# Designing a minibinder for Cupriavidus glutamate 5-kinase

Target, glutamate 5-kinase from Cupriavidus (possibly a single domain of it): MSTFYEEMAALAQELLAEFGKPLTLRRVVTGDYDPDSGTVPEAPVEYPGTGALFDYESVGSGQTWIPSTLIEVGDKQCLLSPTGMPLPATGDKLVDGADVWQVQNVKAVNPAGTPVLYELQLRR

Starting minibinder: MTEKEIEEKAKEFAKEAREYRKKFREEFKENDNYSEEEYRAKAIKFAYNFLKEFIEFFEEYEEDQ

Structure prediction before any mutation:
């Protein structure tokens, strides 16, 4: 049973590696309180990864977990490999070359705790 | 369905996805009518449909447990 879910994760990664492209998750992290400055430092952290982007029109509303009333013009769906990647969250950014997307929603696909892929809703 | 039946069906889906991927790429190699961009767009949409079918199938199985 566990090897089956690992085979599914491997298949997802093969498909994303062949047809996808480099995508980077950018997250602002906070450091420890700095008593000298009286502030909490914030710094961007980047997690390079692999994924694919789709227009919601091309996938149709019946092929997504997000109701069509919550999808705005210009939004994209992203399938992101979980390898070397933390679970994305609202507030993260997804970098696709010169384009920077705001992460609006996340669905993790992790049957029996085996990460297979992350589904993201992206907005400019 | 039993765990063995689910595992066999999932192996069948994986095999079909890999066979479709091979056929799809061979057709693009033999047909010069597609740009690289058109090829990637069709291939990504095709791969997405297969991934979604696998994911939805196994999510239904887990929910029924």
């Amino acid at each position: 049973m566990s090897t089956f879910y690992e085979e599914m994760a491997a298949l997802a990664q093969e498909l994303l590696a062949e047809f996808g492209k480099p995508l980077t998750l950018r997250r602002v992290v906070t450091g420890d309180y700095d008593p000298d400055s009286g502030t909490v430092p914030e710094a961007p952290v980047e997690y390079p990864g692999t994924g694919a982007l789709f227009d919601y029109e091309s996938v149709g509303s019946g092929q997504t977990w997000i109701p069509s009333t919550l999808i705005e013009v210009g939004d994209k769906q992203c399938l992101l490999s979980p390898t070397g990647m933390p679970l994305p969250a609202t507030g993260d950014k997804l970098v696709d070359g010169a384009d920077v997307w705001q992460v609006q929603n996340v669905k993790a696909v992790n049957p029996a705790g085996t990460p297979v892929l992350y589904e993201l809703q992206l907005r400019r | 369905m039993t765990e063995k039946e689910i595992e066999e069906k999932a192996k069948e889906f994986a095999k079909e996805a890999r066979e479709y991927r091979k056929k799809f790429r061979e057709e693009f190699k033999e047909n010069d009518n597609y740009s690289e961009e058109e090829y990637r767009a069709k291939a990504i949409k095709f791969a997405y449909n297969f991934l979604k079918e696998f994911i939805e199938f196994f999510e239904e199985y887990e929910e029924d447990q």

Every structure and outcome here was computed, and none was measured.

## The face of binder helix 2

Step 1 changed Lys11 to Ala in binder helix 1, and Ile44 to Ser and Tyr48 to Phe in helix 2. The design ranked about level with the start, which remained the baseline. Neither could be placed reliably on the target, so there were no contacts to compare.

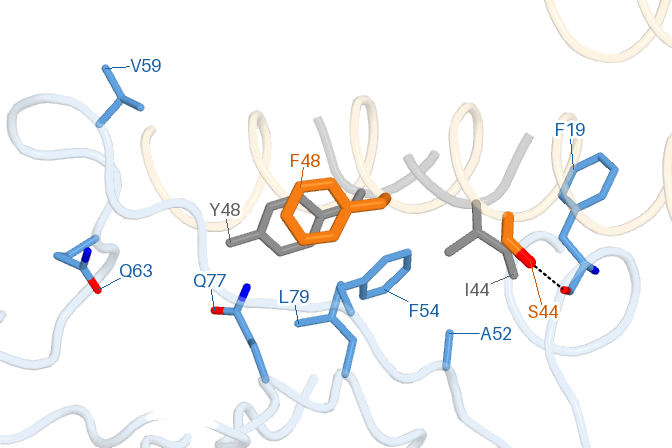
Tyr48 to Phe and Ile44 to Ser (old side chains gray, new ones orange), with target residues including Phe19, Phe54 and Gln77 in blue. Dashes in these pictures mark polar contacts in a single prediction; only those that persist from model to model count as bonds in the text.

In step 2, Lys45 to Ser and Phe58 to Leu, both in helix 2, left predicted affinity about unchanged. The binder's position was still uncertain, and the edits were dropped.

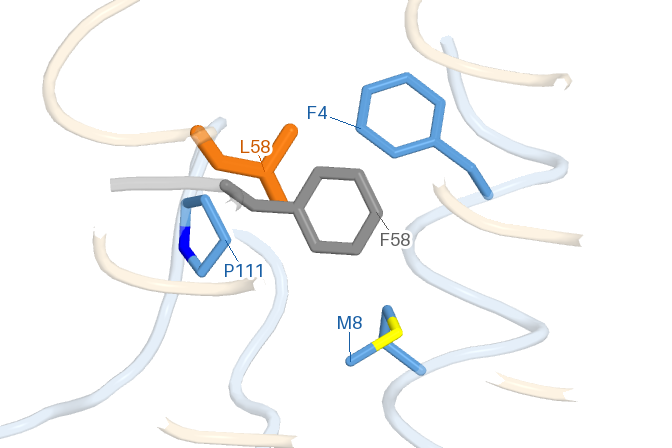
Phe58 to Leu, with target Phe4, Met8 and Pro111.

Step 3 paired Ala43 to Gly with Ile44 to Ser. The design ranked better and became the baseline. It now had a defined pose, with Gly43 grazing target Phe19 and Ser44 resting against target Phe19 and Phe54. Smaller residues may have let helix 2 approach these rings. Ser44 had brought no gain among the edits of step 1, but neither change was tested alone.

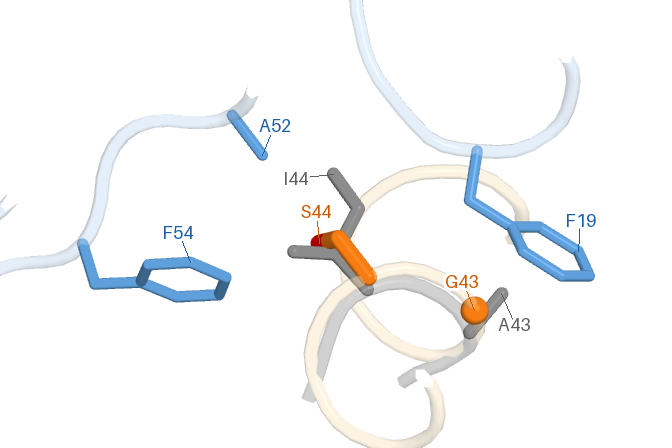
Ile44 to Ser and Ala43 to Gly, with target Phe19, Ala52 and Phe54.

## Contacts with the target's strands and helical face

Step 4, Leu51 to Phe and Lys52 to Val in helix 2, made little difference to computed binding and was not kept. Phe51 retained the leucine's contacts with target Ala12, Leu15 and Leu117 and added Leu79. Val52 exchanged a salt bridge to target Glu119 for contact with Thr64. Gains and losses may have cancelled.

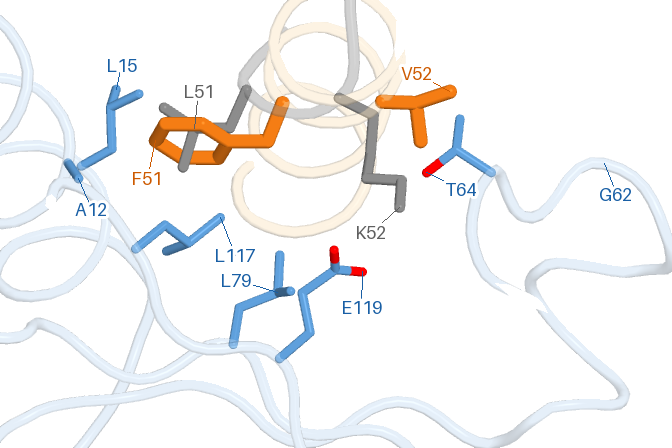
Leu51 to Phe and Lys52 to Val, with target Leu15, Leu79, Leu117 and Glu119.

With Phe46 to Tyr and Lys52 to Ala in step 5, the ranking again held and the baseline stayed. Phe46 had only brushed target Leu15 and Phe19, and neither new residue made a lasting contact. The bridge to target Glu119 therefore seemed dispensable, as exposed ion pairs often are.

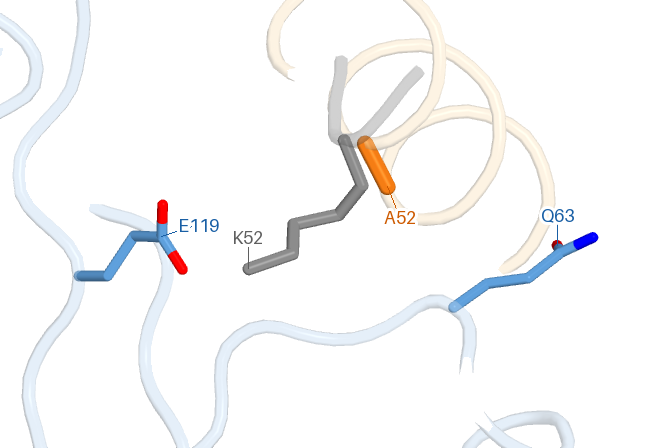
Lys52 to Ala, with target Gln63 and Glu119.

Step 6 changed Arg18 to Phe, Arg21 to Ser and Phe24 to Leu in helix 1. Predicted affinity barely moved, and the edits were discarded. The arginines' salt bridges to target Glu14 and Glu18 vanished, while Ser21 and Leu24 still touched target Phe19. New contacts elsewhere, including binder Ile6 with target Phe4, may have compensated.

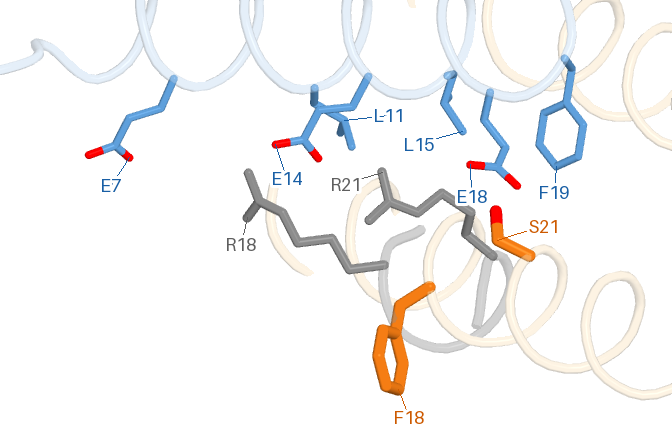
Arg21 to Ser and Arg18 to Phe, with target Leu11, Glu14, Glu18 and Phe19.

Tyr48 to Trp, in step 7, ranked alongside the baseline and did not replace it. The tyrosine lay against target Phe54, Gln77 and Leu79 and hydrogen-bonded to Gln77. Tryptophan lost that bond but also reached target Val59, apparently an even trade.

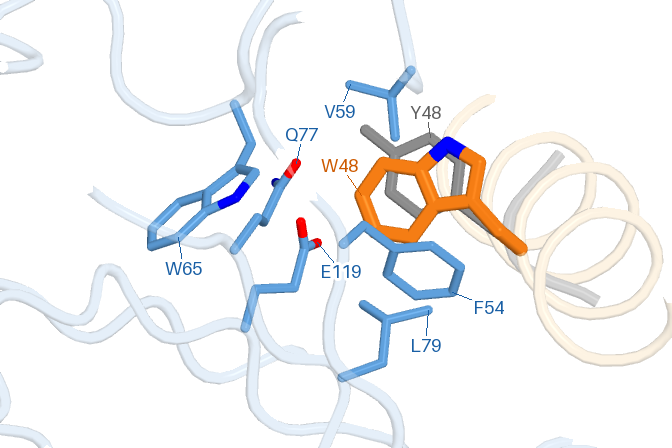
Tyr48 to Trp, with target Phe54, Val59, Gln77 and Leu79.

## Helix 2 near the target's Pro111 loop

In step 8, Glu62 to Lys had no clear effect on computed binding and was dropped. Near the end of helix 2, Glu62 had only skimmed target Pro111, and lysine found no stable partner. Charge probably mattered little at so loose a contact.

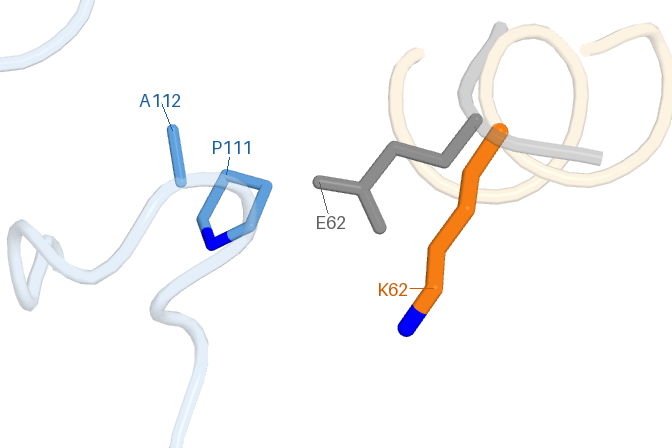
Glu62 to Lys, with target Pro111 and Ala112.

Step 9, Glu62 to Gln, also left the ranking and the baseline as they were. The neutral amide lightly touched target Asn110 and Pro111, consistent with a peripheral position in this pose.

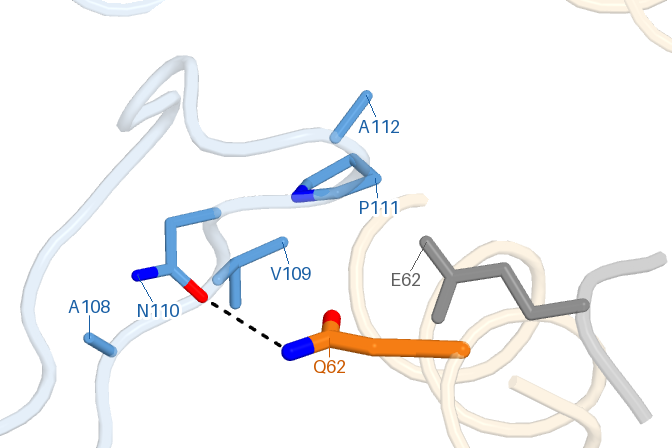
Glu62 to Gln, with target Asn110, Pro111 and Ala112.

Step 10 combined Arg40 to Lys, Phe54 to Met and Phe58 to Tyr in binder helix 2. Predicted affinity increased, and all three were carried forward. Lys40 kept the arginine's hydrogen bonds to the backbone of target Glu18 and Gly20 and added packing on Phe19. Met54 stayed against target Met8. Position 58 went from touching target Phe4, Tyr5 and Pro111 to touching Tyr5 and Met8, and binder Glu62 gained a hydrogen bond to Tyr5. No single edit could be credited.

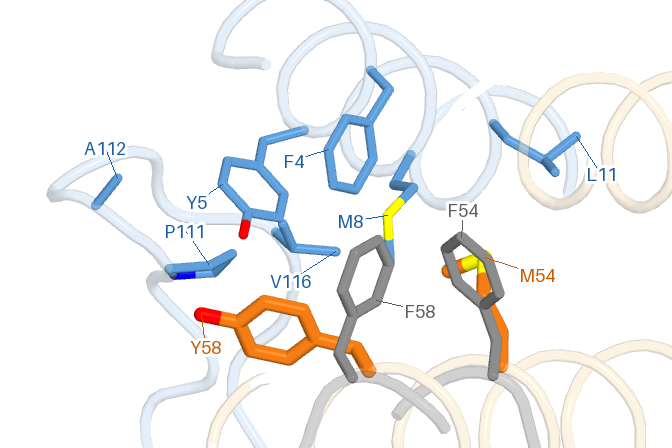
Phe58 to Tyr and Phe54 to Met, with target Phe4, Tyr5, Met8 and Pro111.

## The Leu11–Leu15 patch and its surroundings

Step 11, Phe50 to Ser, was predicted to impair binding and was rejected. From the middle of helix 2, the ring had covered target Leu11 and Leu15, whereas serine scarcely reached Leu15. A small polar side chain probably left this hydrophobic patch poorly buried.

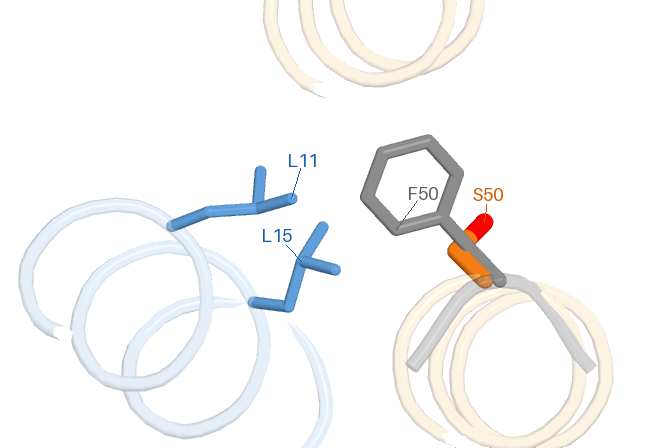
Phe50 to Ser, with target Leu11 and Leu15.

Computed binding went down with Glu59 to Asn in step 12, so the glutamate stayed. It had formed a salt bridge from helix 2 to Lys107 on a target strand. The shorter, uncharged asparagine held no contact, suggesting that an acid suited this spot.

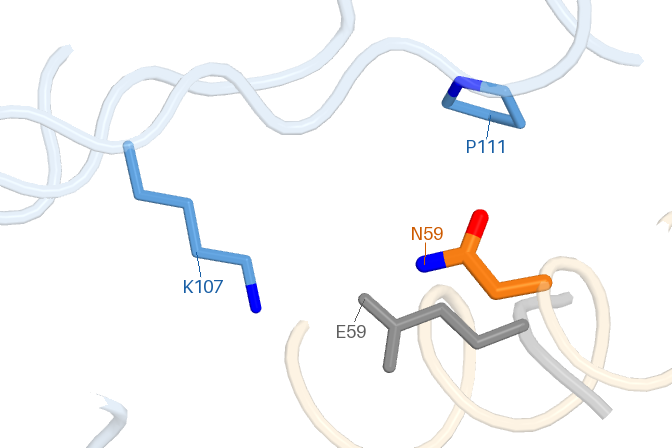
Glu59 to Asn, with target Lys107 and Pro111.

Step 13, Tyr48 to Arg, ranked about the same as the baseline and was not adopted. Arginine still lay against target Phe54 and Leu79 but lost Gln77. Binder Lys52 left target Glu119 for Gln63 and Trp65. The bridge from binder Glu59 to Lys107 also disappeared, so losing it was not always costly.

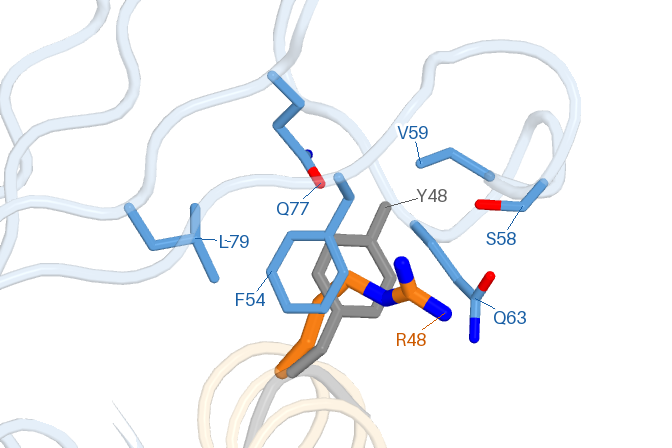
Tyr48 to Arg, with target Phe54, Gln77 and Leu79.

Step 14 made Phe13 to Ile in helix 1 and Gly43 to Ser in helix 2. The modelled interface deteriorated sharply, and both were dropped. Position 13 lost a faint contact with target Leu11. Ser43 packed on target Phe19, while binder Phe24 lost that ring and Lys40 lost its bond to the target Glu18 backbone. Serine may have crowded a close approach, though the edits were not separated.

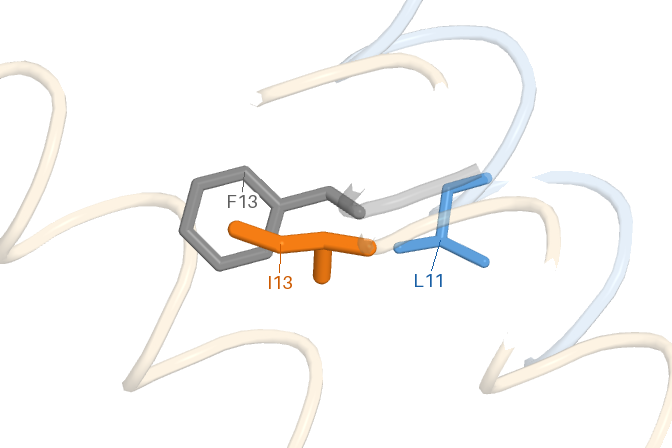
Phe13 to Ile, with target Leu11.

In step 15, Glu3 to Arg in helix 1, with Phe50 to Glu and Tyr61 to Phe in helix 2, ranked worse and was set aside. Arg3 lost the glutamate's packing and backbone hydrogen bond with target Met1, and Phe61 lost a slight contact with target Tyr5. Glu50, like serine before it, hardly reached target Leu15 and left Leu11, which plausibly contributed.

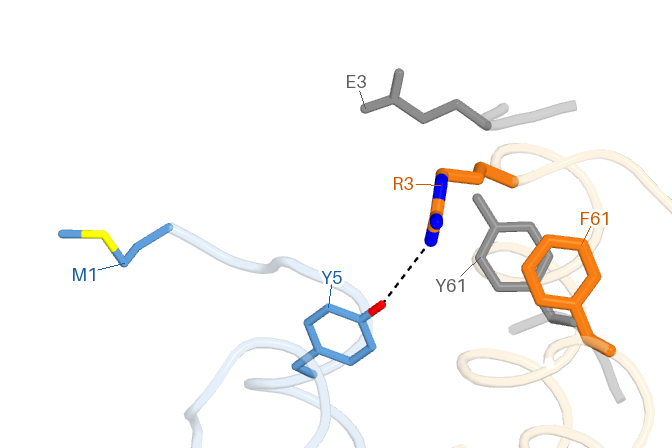
Glu3 to Arg and Tyr61 to Phe, with target Met1 and Tyr5.

## Around the target's Phe4 and Met8

Step 16 changed Tyr58 to Met. Predicted affinity increased greatly, and this became the baseline. Methionine kept the contacts with target Tyr5 and Met8 and added Phe4 and Val116. Binder Phe57 and Tyr61 also settled onto Phe4, although Glu62 lost its bond to Tyr5. A flexible, unbranched hydrophobic chain probably fitted here better than a rigid ring. Leucine had not helped in step 2, but that design lacked a defined pose.

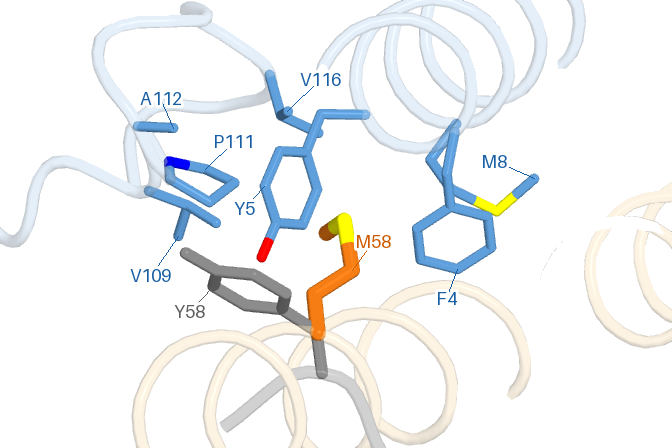
Tyr58 to Met, with target Phe4, Tyr5, Met8 and Val116.

Step 17, Ala10 to Leu in helix 1 with Glu62 to Asn, ranked far worse and was rejected. Leu10 touched target Met8 as well as Phe4, but binder Phe57 and Met58 both lost Phe4, as though displaced by the added bulk. Asn62 stayed on target Pro111 but lacked the hydrogen bond that Glu62 made to the Ala112 backbone in this baseline. Either edit could have been responsible.

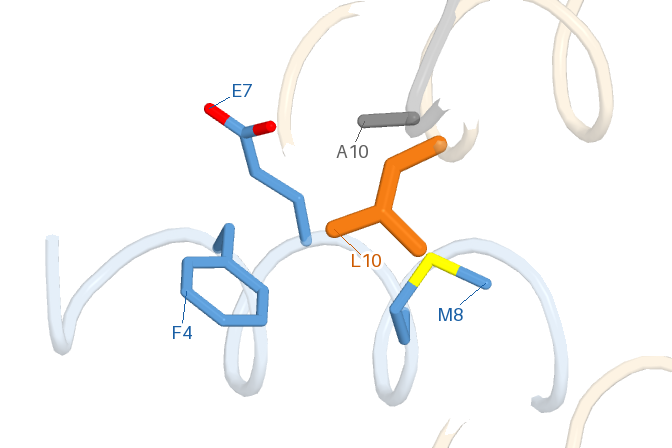
Ala10 to Leu, with target Phe4, Glu7 and Met8.

Computed binding fell steeply in step 18 with Lys45 to Thr, Phe50 to Val and Glu62 to Met, and none was kept. Thr45 lost marginal contacts with target Phe54 and Ser58. Val50 reached target Leu15 but not Leu11, and Met62 touched Pro111 without bonding to Ala112. The losses at 50 and 62 echoed earlier steps, but their shares were unresolved.

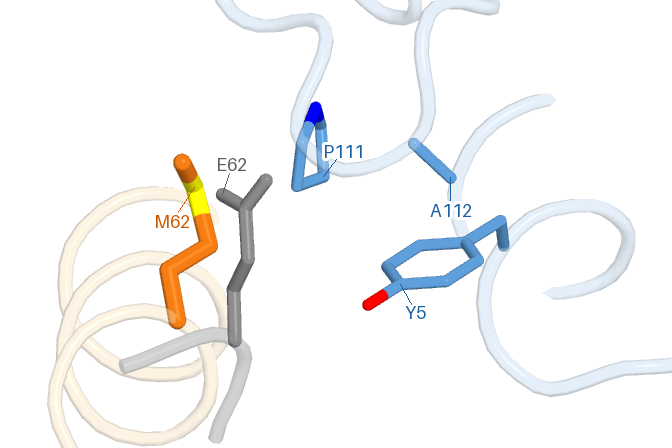
Glu62 to Met, with target Tyr5, Pro111 and Ala112.

In step 19, Phe57 to Leu in helix 2 was predicted to impair binding severely, so the phenylalanine stayed. Its ring had packed on target Phe4, whereas leucine made no lasting contact. Binder Phe13 also lost target Met8, and Glu62 lost its bond to Ala112. The aromatic pairing may have steadied this whole end of the interface.

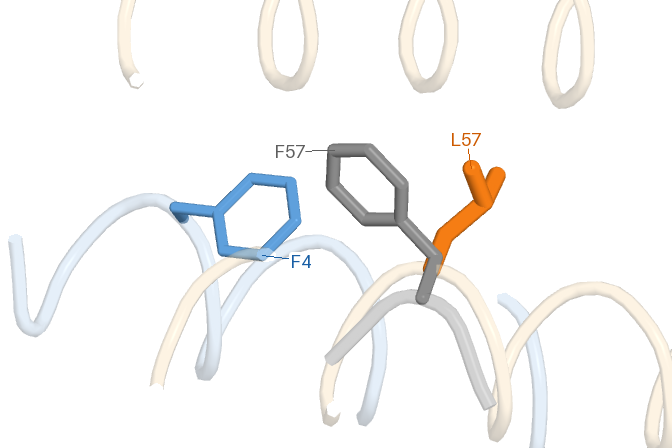
Phe57 to Leu, with target Phe4.

## The whole interface

The best design came from step 16. It ranked far better than the start and had a confidently predicted interface. It carried Arg40 to Lys, Ala43 to Gly, Ile44 to Ser, Phe54 to Met and, by way of tyrosine, Phe58 to Met.

Final minibinder: MTEKEIEEKAKEFAKEAREYRKKFREEFKENDNYSEEEYKAKGSKFAYNFLKEMIEFMEEYEEDQ

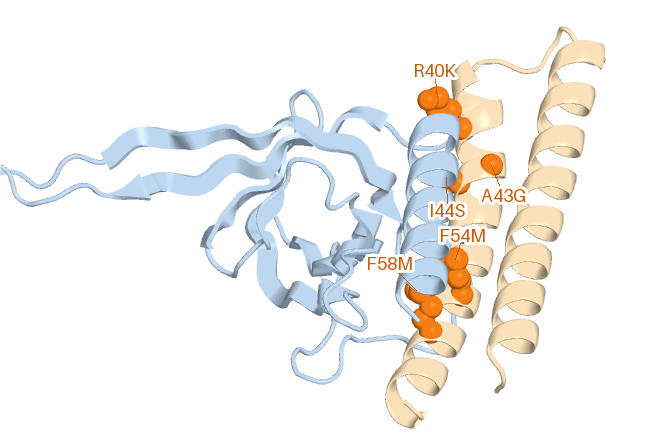
The final complex, with the target pale blue, the binder pale orange and side chains that differ from the start as orange spheres.

The predictions favored hydrophobic cover along the target's N-terminal helix, supplied mainly by binder helix 2. Single edits gave the clearest evidence: a flexible methionine at 58 among target Phe4, Tyr5, Met8 and Val116, an aromatic ring at 57 against Phe4, and a large hydrophobic residue at 50 over Leu11 and Leu15. An acid at 59, facing target Lys107, was also preferred to asparagine.

Combined edits pointed more tentatively to small residues at binder positions 43 and 44 near target Phe19 and Phe54, and to alanine at 10 beside Phe4. They also supported Glu62 once it bonded to the target Ala112 backbone. Position 48 accepted Tyr, Trp or Arg, and the salt bridges from binder Arg18, Arg21 and Lys52 appeared replaceable.

The predictions argued against shrinking Phe57, putting small or polar residues at 50, or returning to tyrosine at 58. With less certainty, they disfavored added bulk at 10 or 43.